Mutating a nanobody against a DinB superfamily protein

A tryptophan in a loop was the most distinctive residue of the site on this target, a DinB superfamily protein from the Bacteroidota/Chlorobiota group. Several acidic residues shared the site with it, along with a helical patch rich in phenylalanine and leucine.

Target sequence: MCSETEGKPIKLTKKGLIVNTPLIAQFDLHHRLYNNVLEDFTDEETNRRLHEDTKMNHVKYLAGHILNSQYGIAQLANASSVEPKWNDLFAGAGQSEAKDNFDYPSIDIIKDEWNTIHNPIRNKLETLTPDFLSNTPPAPMDEFAESRGELWAFLNHHIAYHIGQIGILRRGFGKAPMSFE

Starting nanobody (VHH) sequence: EVQLVESGGGVVQPGRSLRLSCAASGFAIKYGNMHWVRQAPGKGLEWIGNINFEGKTNYNPSLKSLVTISRDDSTNTLYLQMNSLRAEDTAIYYCARALNYYFFGVPLASYLAYWGKGTLVTVSS

Backbone model:
Amino acid sequence: MCSETEGKPIKLTKKGLIVNTPLIAQFDLHHRLYNNVLEDFTDEETNRRLHEDTKMNHVKYLAGHILNSQYGIAQLANASSVEPKWNDLFAGAGQSEAKDNFDYPSIDIIKDEWNTIHNPIRNKLETLTPDFLSNTPPAPMDEFAESRGELWAFLNHHIAYHIGQIGILRRGFGKAPMSFE
Amino acid sequence: EVQLVESGGGVVQPGRSLRLSCAASGFAIKYGNMHWVRQAPGKGLEWIGNINFEGKTNYNPSLKSLVTISRDDSTNTLYLQMNSLRAEDTAIYYCARALNYYFFGVPLASYLAYWGKGTLVTVSS
């Protein structure tokens, strides 16, 4: 949490406008990179731990967990036509939230949901004004950022972070590096 | 399309048991957080309990000794077993599916997004 210095918190409105264009660019990039990083995984491989001893999250869990962040972007944008499907399955913040021998949705079904929700969310994101993006998110999301625009930037970061984790697992399983195209 | 269809209601004598069913379509029930809710004549909604994706159940404390929630993943069906029925258990019984929202492990919102039409249970001698 931000520590208050000089007496009072300073609202970000004194900074430049929060505009949607660069955040949409990240959103579009993450859409492509999610699909790219998951290339050439079989469903069985996505449930496999890289190392049994460490209990690191597997690709299946990370893919679903990223999807939860995309639903978060839908929520902050008021994209009400987008309804989460598997939030409980992929919830959590722990270092080893993935389950073994659990009947998760197939990786193809998860990828299909990711691709299906892209355009409805993007259409709403294109309408977001600097004024809307400067508004404080509703509780408890306001604990993570002072504005909807900062929350969106944070969710973009979170998505990129976990795509990077899948990218490392990809290399650990001996697969080609992800495409950035 | 998500659909929920309750069945198994009817007239039953006090002291008897009854099992209600809820047939789900449009999603796999094993991934859902499923609830039973009832509404007695002239009263508000009363939560009975739920079963989550791990199969863990939670019940309204006032009903806990009288009810059991279970599901059958192979038939995509939710069940409510009610025992020792009393006249005050007369109600329309609904099954419902919750939508839960999380942000970095913190619960944001939960609401019962999909409801069946209900099935009437009348406990009468």
């Amino acid at each position: 949490m931000c520590s208050e210095t000089e007496g009072k918190p300073i609202k970000l409105t004194k900074k430049g406008l929060i505009v949607n264009t660069p955040l949409i660019a990240q959103f579009d990039l993450h859409h492509r990179l999610y699909n790219n990083v998951l290339e050439d995984f079989t469903d069985e491989e996505t449930n496999r731990r890289l190392h049994e001893d460490t209990k690191m999250n597997h690709v299946k869990y990370l893919a679903g967990h990223i999807l939860n962040s995309q639903y978060g972007i839908a929520q902050l944008a008021n994209a009400s036509s987008v309804e989460p499907k598997w939030n409980d399955l992929f919830a959590g913040a722990g270092q080893s939230e993935a389950k073994d021998n659990f009947d998760y949705p197939s990786i193809d079904i998860i990828k299909d949901e990711w691709n299906t929700i892209h355009n409805p969310i993007r259409n709403k994101l294109e309408t977001l004004t600097p004024d809307f993006l400067s508004n404080t998110p509703p509780a408890p999301m306001d604990e993570f950022a002072e504005s909807r625009g900062e929350l969106w930037a944070f969710l973009n970061h979170h998505i990129a972070y976990h795509i990077g984790q899948i990218g490392i697992l990809r290399r650990g399983f001996g697969k080609a590096p992800m495409s950035f195209e | 399309e998500v659909q929920l269809v309750e069945s198994g209601g009817g007239v039953v004598q006090p002291g008897r048991s009854l099992r209600l069913s809820c047939a789900a379509s449009g999603f796999a029930i094993k991934y859902g957080n499923m609830h039973w809710v009832r509404q007695a004549p002239g009263k508000g909604l009363e939560w009975i309990g739920n079963i989550n994706f791990e199969g863990k159940t939670n019940y309204n404390p006032s009903l806990k000794s009288l009810v059991t929630i279970s599901r059958d993943d192979s038939t995509n069906t939710l069940y409510l077993q009610m025992n020792s029925l009393r006249a005050e258990d007369t109600a329309i019984y609904y099954c419902a599916r919750a939508l839960n929202y999380y942000f970095f492990g913190v619960p944001l919102a939960s609401y019962l997004a999909y409801w069946g039409k209900g099935t009437l249970v009348t406990v009468s001698s």

All structures and binding effects here were computed from predicted complexes, and none was measured. Numbering ran sequentially along each chain, without an antibody scheme. Every mutation was made in the nanobody, on the best design so far, which I call the baseline.

1. The first variant combined Y to P at position 31 with N to F at position 100. In CDR1, Y31 had rested against target W86, L89, D103 and P105 and hydrogen-bonded to the D103 backbone. In CDR3, N100 had hydrogen-bonded to target D88 and, through its backbone, to N87. This variant was predicted to be a worse binder than the baseline. It could not be placed reliably on the target, perhaps because it gave up both an aromatic surface and a polar side chain.

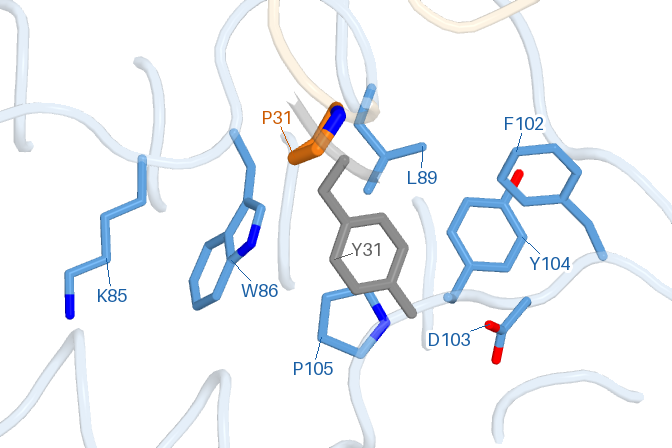
Y to P at position 31 is shown near target W86, L89, D103 and P105, with the old side chain gray, the new one orange and target residues blue. Throughout, dashed lines are the polar contacts of just the one model drawn; the description keeps to bonds found in a majority of the models.

2. Here E to D at position 54 was examined, in CDR2, where the glutamate had formed a salt bridge with target K99. Predicted binding was essentially unaffected, and the baseline stayed. The aspartate made no consistent contact, presumably because it was a carbon shorter. That suggested the salt bridge had contributed little, as is common for charge pairs exposed to water.

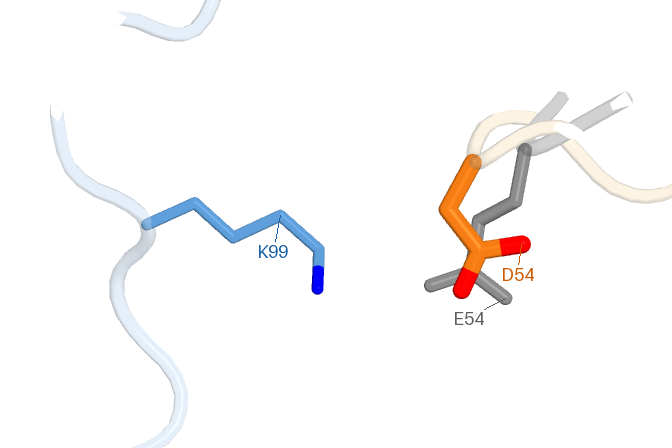
E to D at position 54 is shown with target K99.

3. This variant introduced Y to L at position 31 and N to K at position 100, replacing the ring beside target W86 and the amide bonded to target D88. With these introduced, modelled binding weakened, and both were dropped. No dependable pose emerged. Leucine's hydrophobicity and lysine's attraction to an aspartate apparently could not jointly replace the original fit, though either mutation could have been responsible.

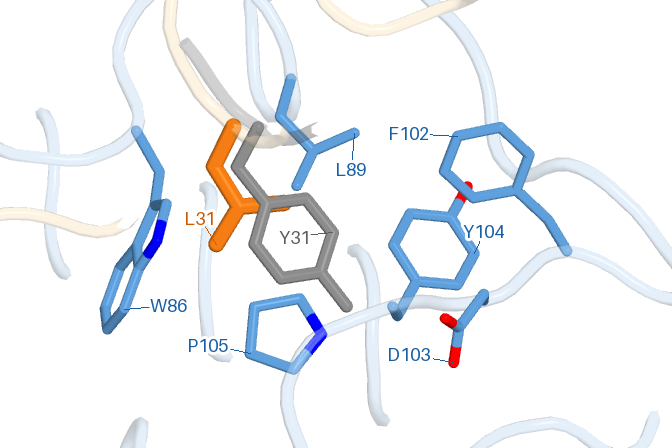
Y to L at position 31 is shown with target W86, L89, D103 and P105.

4. Next came F to D at position 53, E to W at position 54 and F to Q at position 104. Binder F53 had contacted target D88, L89, K99 and F102, binder E54 had paired with target K99, and binder F104 had leaned on target F154 and H158. So changed, the nanobody was predicted to bind less readily, and the baseline stood. Its placement was uncertain. Trading two phenylalanines for polar residues probably cost hydrophobic contact, and the new aspartate may have been repelled by target D88.

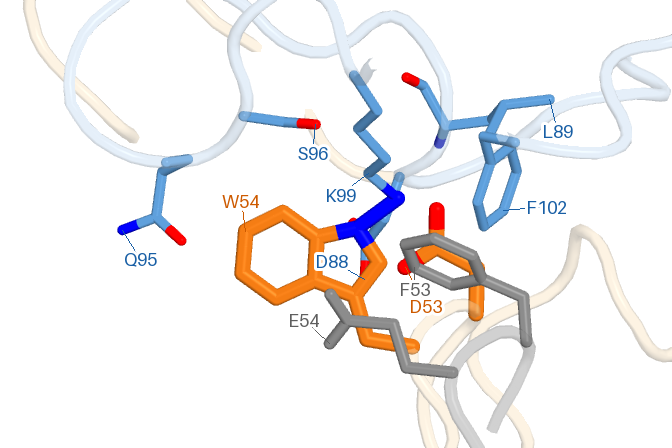
F to D at position 53 and E to W at position 54 are shown with target D88, L89, K99 and F102.

5. N to S at position 33 changed a CDR1 residue that had only grazed target D88. The way I read the prediction, this was a gain for binding, and the variant became the baseline. Serine also just brushed D88, so the contacts did not explain the improvement.

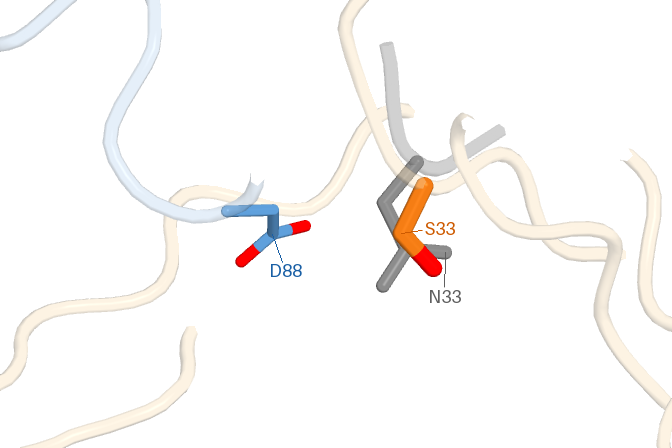
N to S at position 33 is shown with target D88.

6. N to Q at position 100 lengthened the residue that had hydrogen-bonded to target N87 and D88. The variant was computed to be a far worse binder than the baseline and was discarded. It had no trustworthy pose to inspect. Since glutamine kept the amide and added only a methylene, I inferred that this position depended on asparagine's exact reach, which also fit the variants carrying phenylalanine or lysine there.

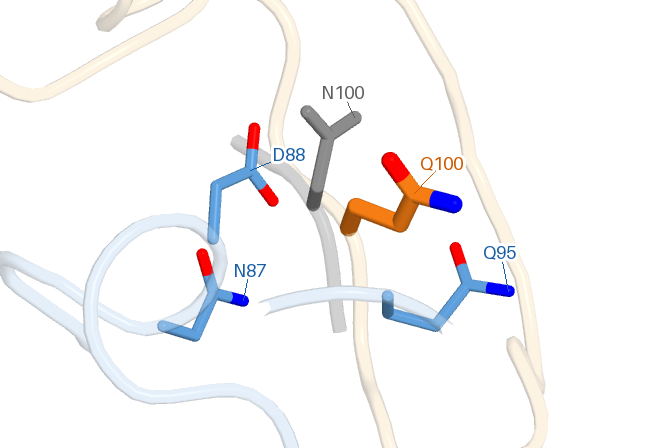
N to Q at position 100 is shown with target N87, D88 and Q95.

7. Here Y to V at position 31 was examined with Y to N at position 114. Binder Y31 had lain against target W86, L89, Y104 and P105 while bonding to the D103 backbone, and binder Y114 had touched and hydrogen-bonded to target E83. Predicted binding was greatly diminished, so neither was kept. The complex could not be modelled with confidence. Both replacements were much shorter than tyrosine and may have fallen short of its partners.

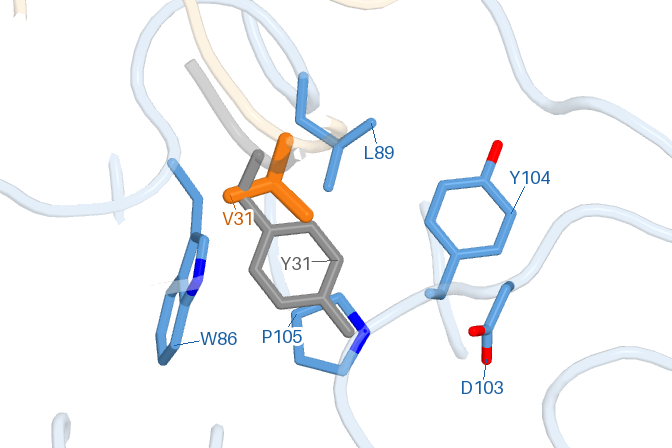
Y to V at position 31 is shown with target W86, L89, D103, Y104 and P105.

8. L to T at position 108 altered a CDR3 residue that had sat against target P140 and M141. Once threonine was introduced, modelled binding improved, and this became the baseline. T108 kept the contact with target P140 and lost the one with M141. A smaller, partly polar side chain may have suited the edge of the hydrophobic patch, although the contacts alone did not account for the gain.

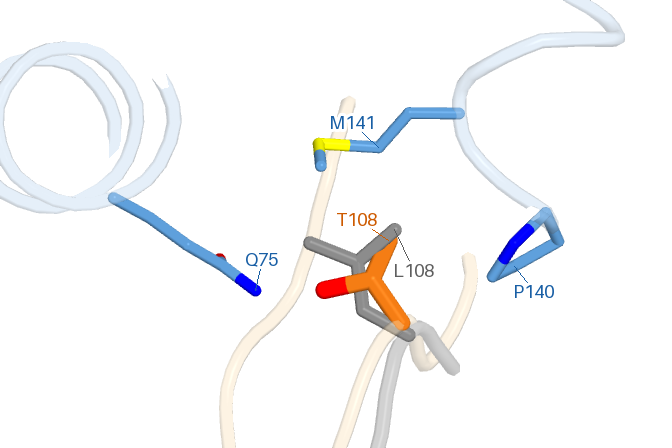
L to T at position 108 is shown with target Q75, P140 and M141.

9. This variant paired Y to R at position 101 with F to D at position 103. Binder Y101 had contacted target Q75 and P84, while binder F103 had nestled among target F144, L151, F154 and L155. The nanobody was now expected to bind far less readily, and the baseline held. No reliable binding geometry was found. Putting a carboxylate among oily side chains was a plausible cause, since charges are costly to strip of water, but the arginine could also have contributed.

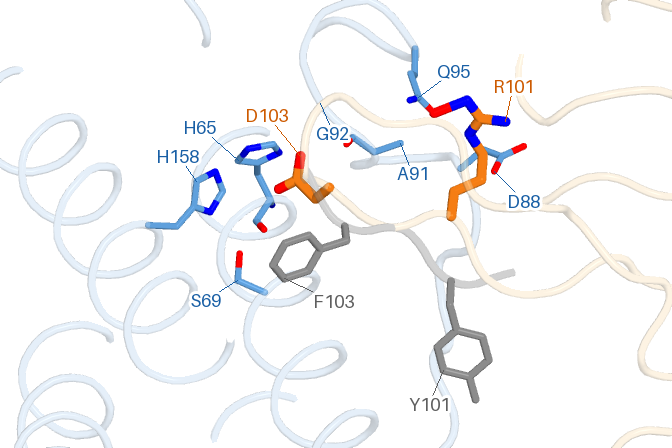
F to D at position 103 and Y to R at position 101 are shown with target H65, S69, D88, Q95 and H158.

10. S to N at position 33 restored the starting residue, alongside L to I at position 99 and A to R at position 109. Binder L99 had rested on target E83, while S33 and A109 had only skimmed target D88 and Q75, respectively. As I saw it, the set was a predicted gain for binding, and all three were carried forward. I99 reached target P84 as well as E83, N33 grazed target D88, and R109 had no stable partner. Binder F103 lost its contact with target F154. Isoleucine's branching may have fitted the loop better, or arginine may have complemented the acidic site from a distance, but neither was tested alone.

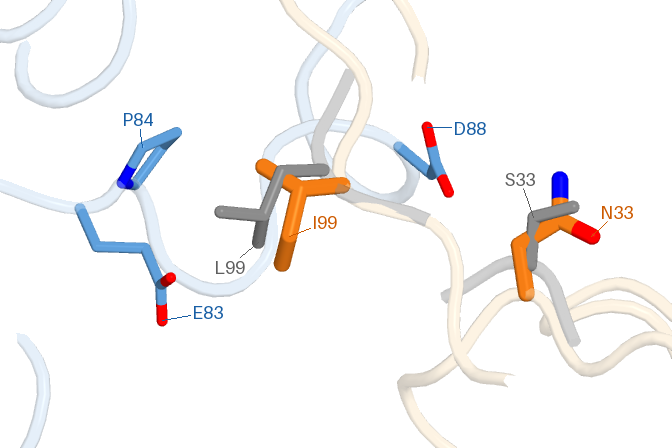
L to I at position 99 and S to N at position 33 are shown with target E83, P84 and D88.

11. Y to V at position 31 was combined with N to R at position 100. Binder Y31 had been touching target W86, L89 and D103 through P105, with hydrogen bonds to the D103 and Y104 backbone, and N100 had still held target N87 and D88. The variant was predicted to be a far worse binder than the baseline and was set aside. Its pose was unresolved. As with lysine earlier, a positive charge offered to target D88 did not appear to compensate for replacing both residues.

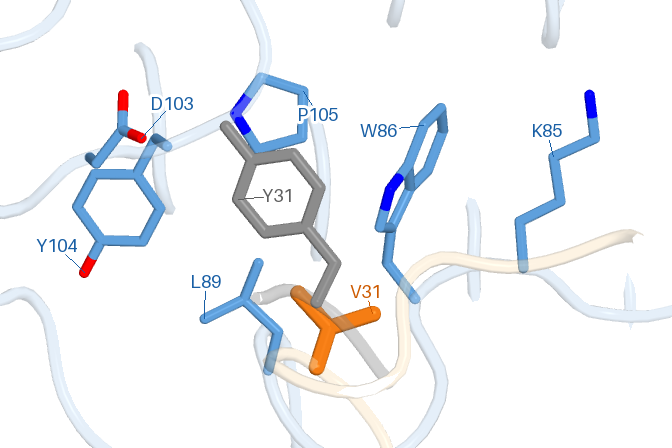
Y to V at position 31 is shown with target K85, W86, L89 and D103 through P105.

12. Here G to Y at position 32 and Y to W at position 101 were examined. The glycine had made no lasting contact, and the tyrosine had lain on target Q75 and P84. Computed binding was enhanced, and the pair entered the baseline. Y32 settled against target W86, while W101 kept the old partners and added target Y71. Elsewhere, binder R97 gained a salt bridge to target E83, binder K30 and Y31 gained packing against target D103 and F102, respectively, and binder F53 let go of target K99 and F102. The added aromatic surface probably filled unused space, though the credit could not be divided.

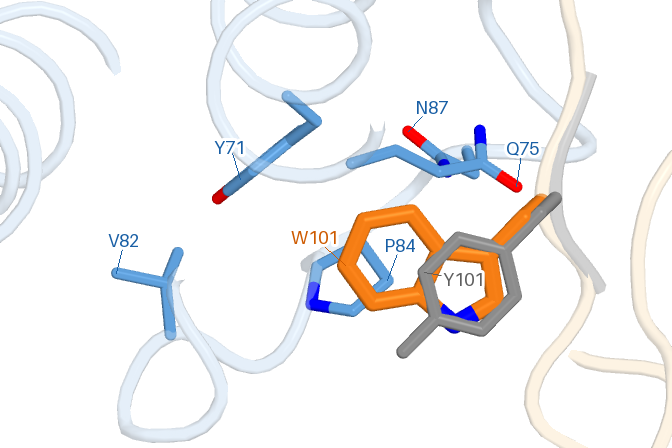
Y to W at position 101 is shown with target Y71, Q75 and P84.

13. I to Y at position 99 came with V to I at position 106. Binder I99 had contacted target E83 and P84, and V106 had contacted target P140 and F144. When these were introduced, predicted binding weakened sharply, and the baseline remained. Y99 kept only target P84, and I106 had no regular partner. Binder N100 lost its backbone bond to target N87, W101 traded target Y71 for G72 and M141, and N33 gained a bond to target D88. The extra bulk seemed to have shifted CDR3 out of its earlier fit.

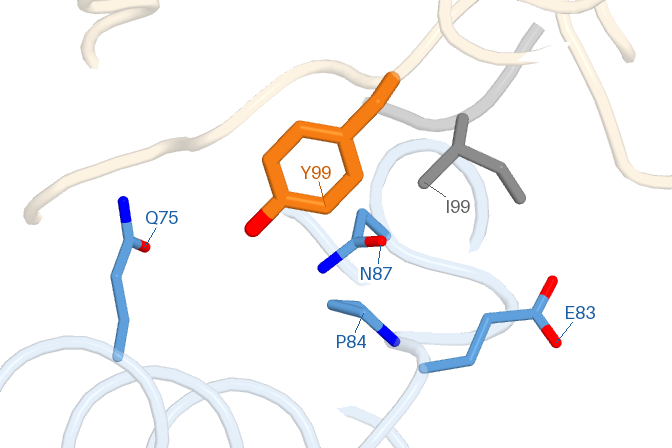
I to Y at position 99 is shown with target Q75, E83, P84 and N87.

14. This variant carried Y to I at position 32, N to D at position 33 and F to V at position 53. Binder Y32 had leaned on target W86, N33 had brushed target D88, and F53 had covered target D88 and L89. The nanobody was now modelled as binding much less readily, and the set was rejected. I32 lost target W86 and only skimmed K85 and D88, whereas V53 kept its predecessor's partners. D33 made a backbone hydrogen bond to target D88 but brought the two negative charges close together, and binder R97 lost its salt bridge. Repulsion and reduced aromatic contact were both plausible causes.

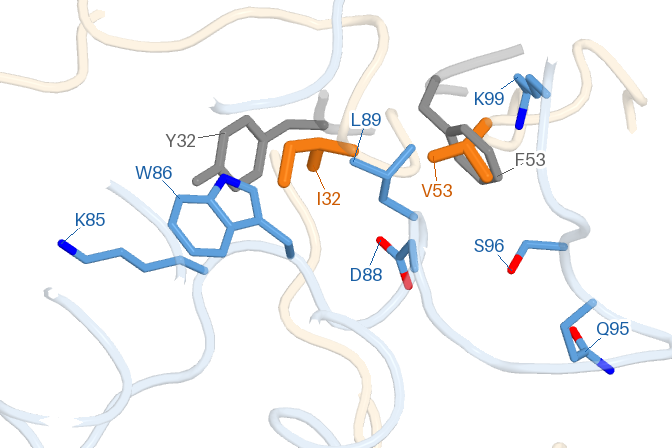
F to V at position 53 and Y to I at position 32 are shown with target K85, W86, D88 and L89.

15. F to T at position 104 was paired with T to I at position 108. Binder F104 had fitted against target F144, F154, L155 and H158, and T108 had touched target P140 and by now hydrogen-bonded to target Q75. To my eye, the prediction showed a large loss for binding, and neither was adopted. No credible pose resulted. Threonine probably could not cover the hydrophobic patch as the ring had, and isoleucine had no hydroxyl to offer target Q75.

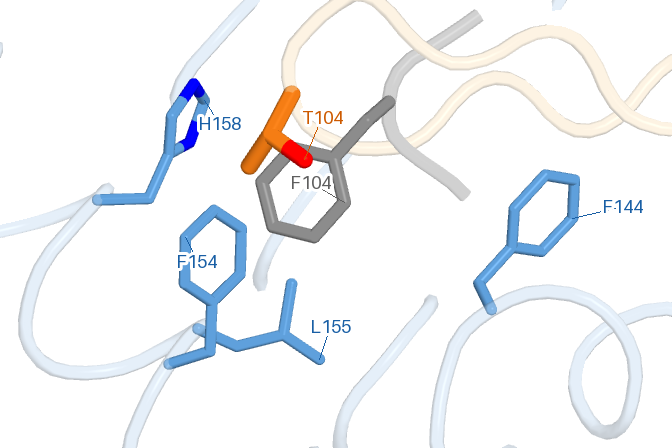
F to T at position 104 is shown with target F144, F154, L155 and H158.

The best design overall was variant 12: EVQLVESGGGVVQPGRSLRLSCAASGFAIKYYNMHWVRQAPGKGLEWIGNINFEGKTNYNPSLKSLVTISRDDSTNTLYLQMNSLRAEDTAIYYCARAINWYFFGVPTRSYLAYWGKGTLVTVSS

It differed from the start by G to Y at position 32, L to I at position 99, Y to W at position 101, L to T at position 108 and A to R at position 109. It was predicted to bind far better than the starting nanobody, with moderate confidence in the modelled interface.

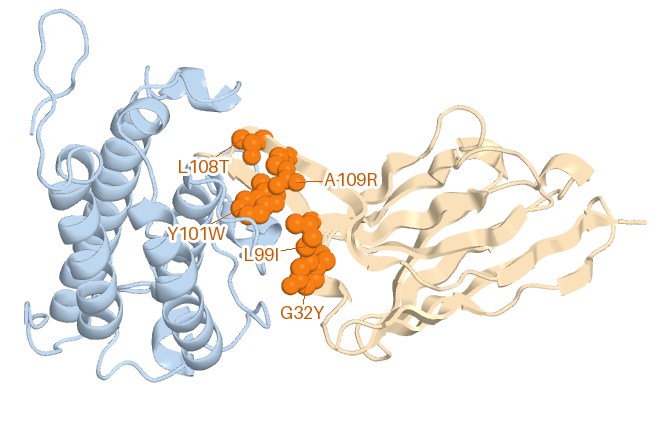
The final complex is shown with the target pale blue, the binder pale orange and the side chains that differ from the start as orange spheres.

Taken together, the predictions favored aromatic side chains around a precise polar center. Binder Y31 and Y32 lay against target W86, W101 spanned target Y71, Q75 and P84, and F103 and F104 covered the hydrophobic patch around target F144 and L155. Binder N100 and Y102 hydrogen-bonded to target D88, with F53 alongside. Asparagine at position 100 was the clearest requirement, since even glutamine alone was heavily penalized, while the evidence for the rings came from combined mutations.

Around that core, the predictions favored compact, branched binder residues, namely I99, V106 and T108, and tolerated either acid at position 54. They disfavored variants that removed the ring at position 31, put polar or charged residues at 103 or 104, enlarged 99 and 106 together, or placed an acid near target D88.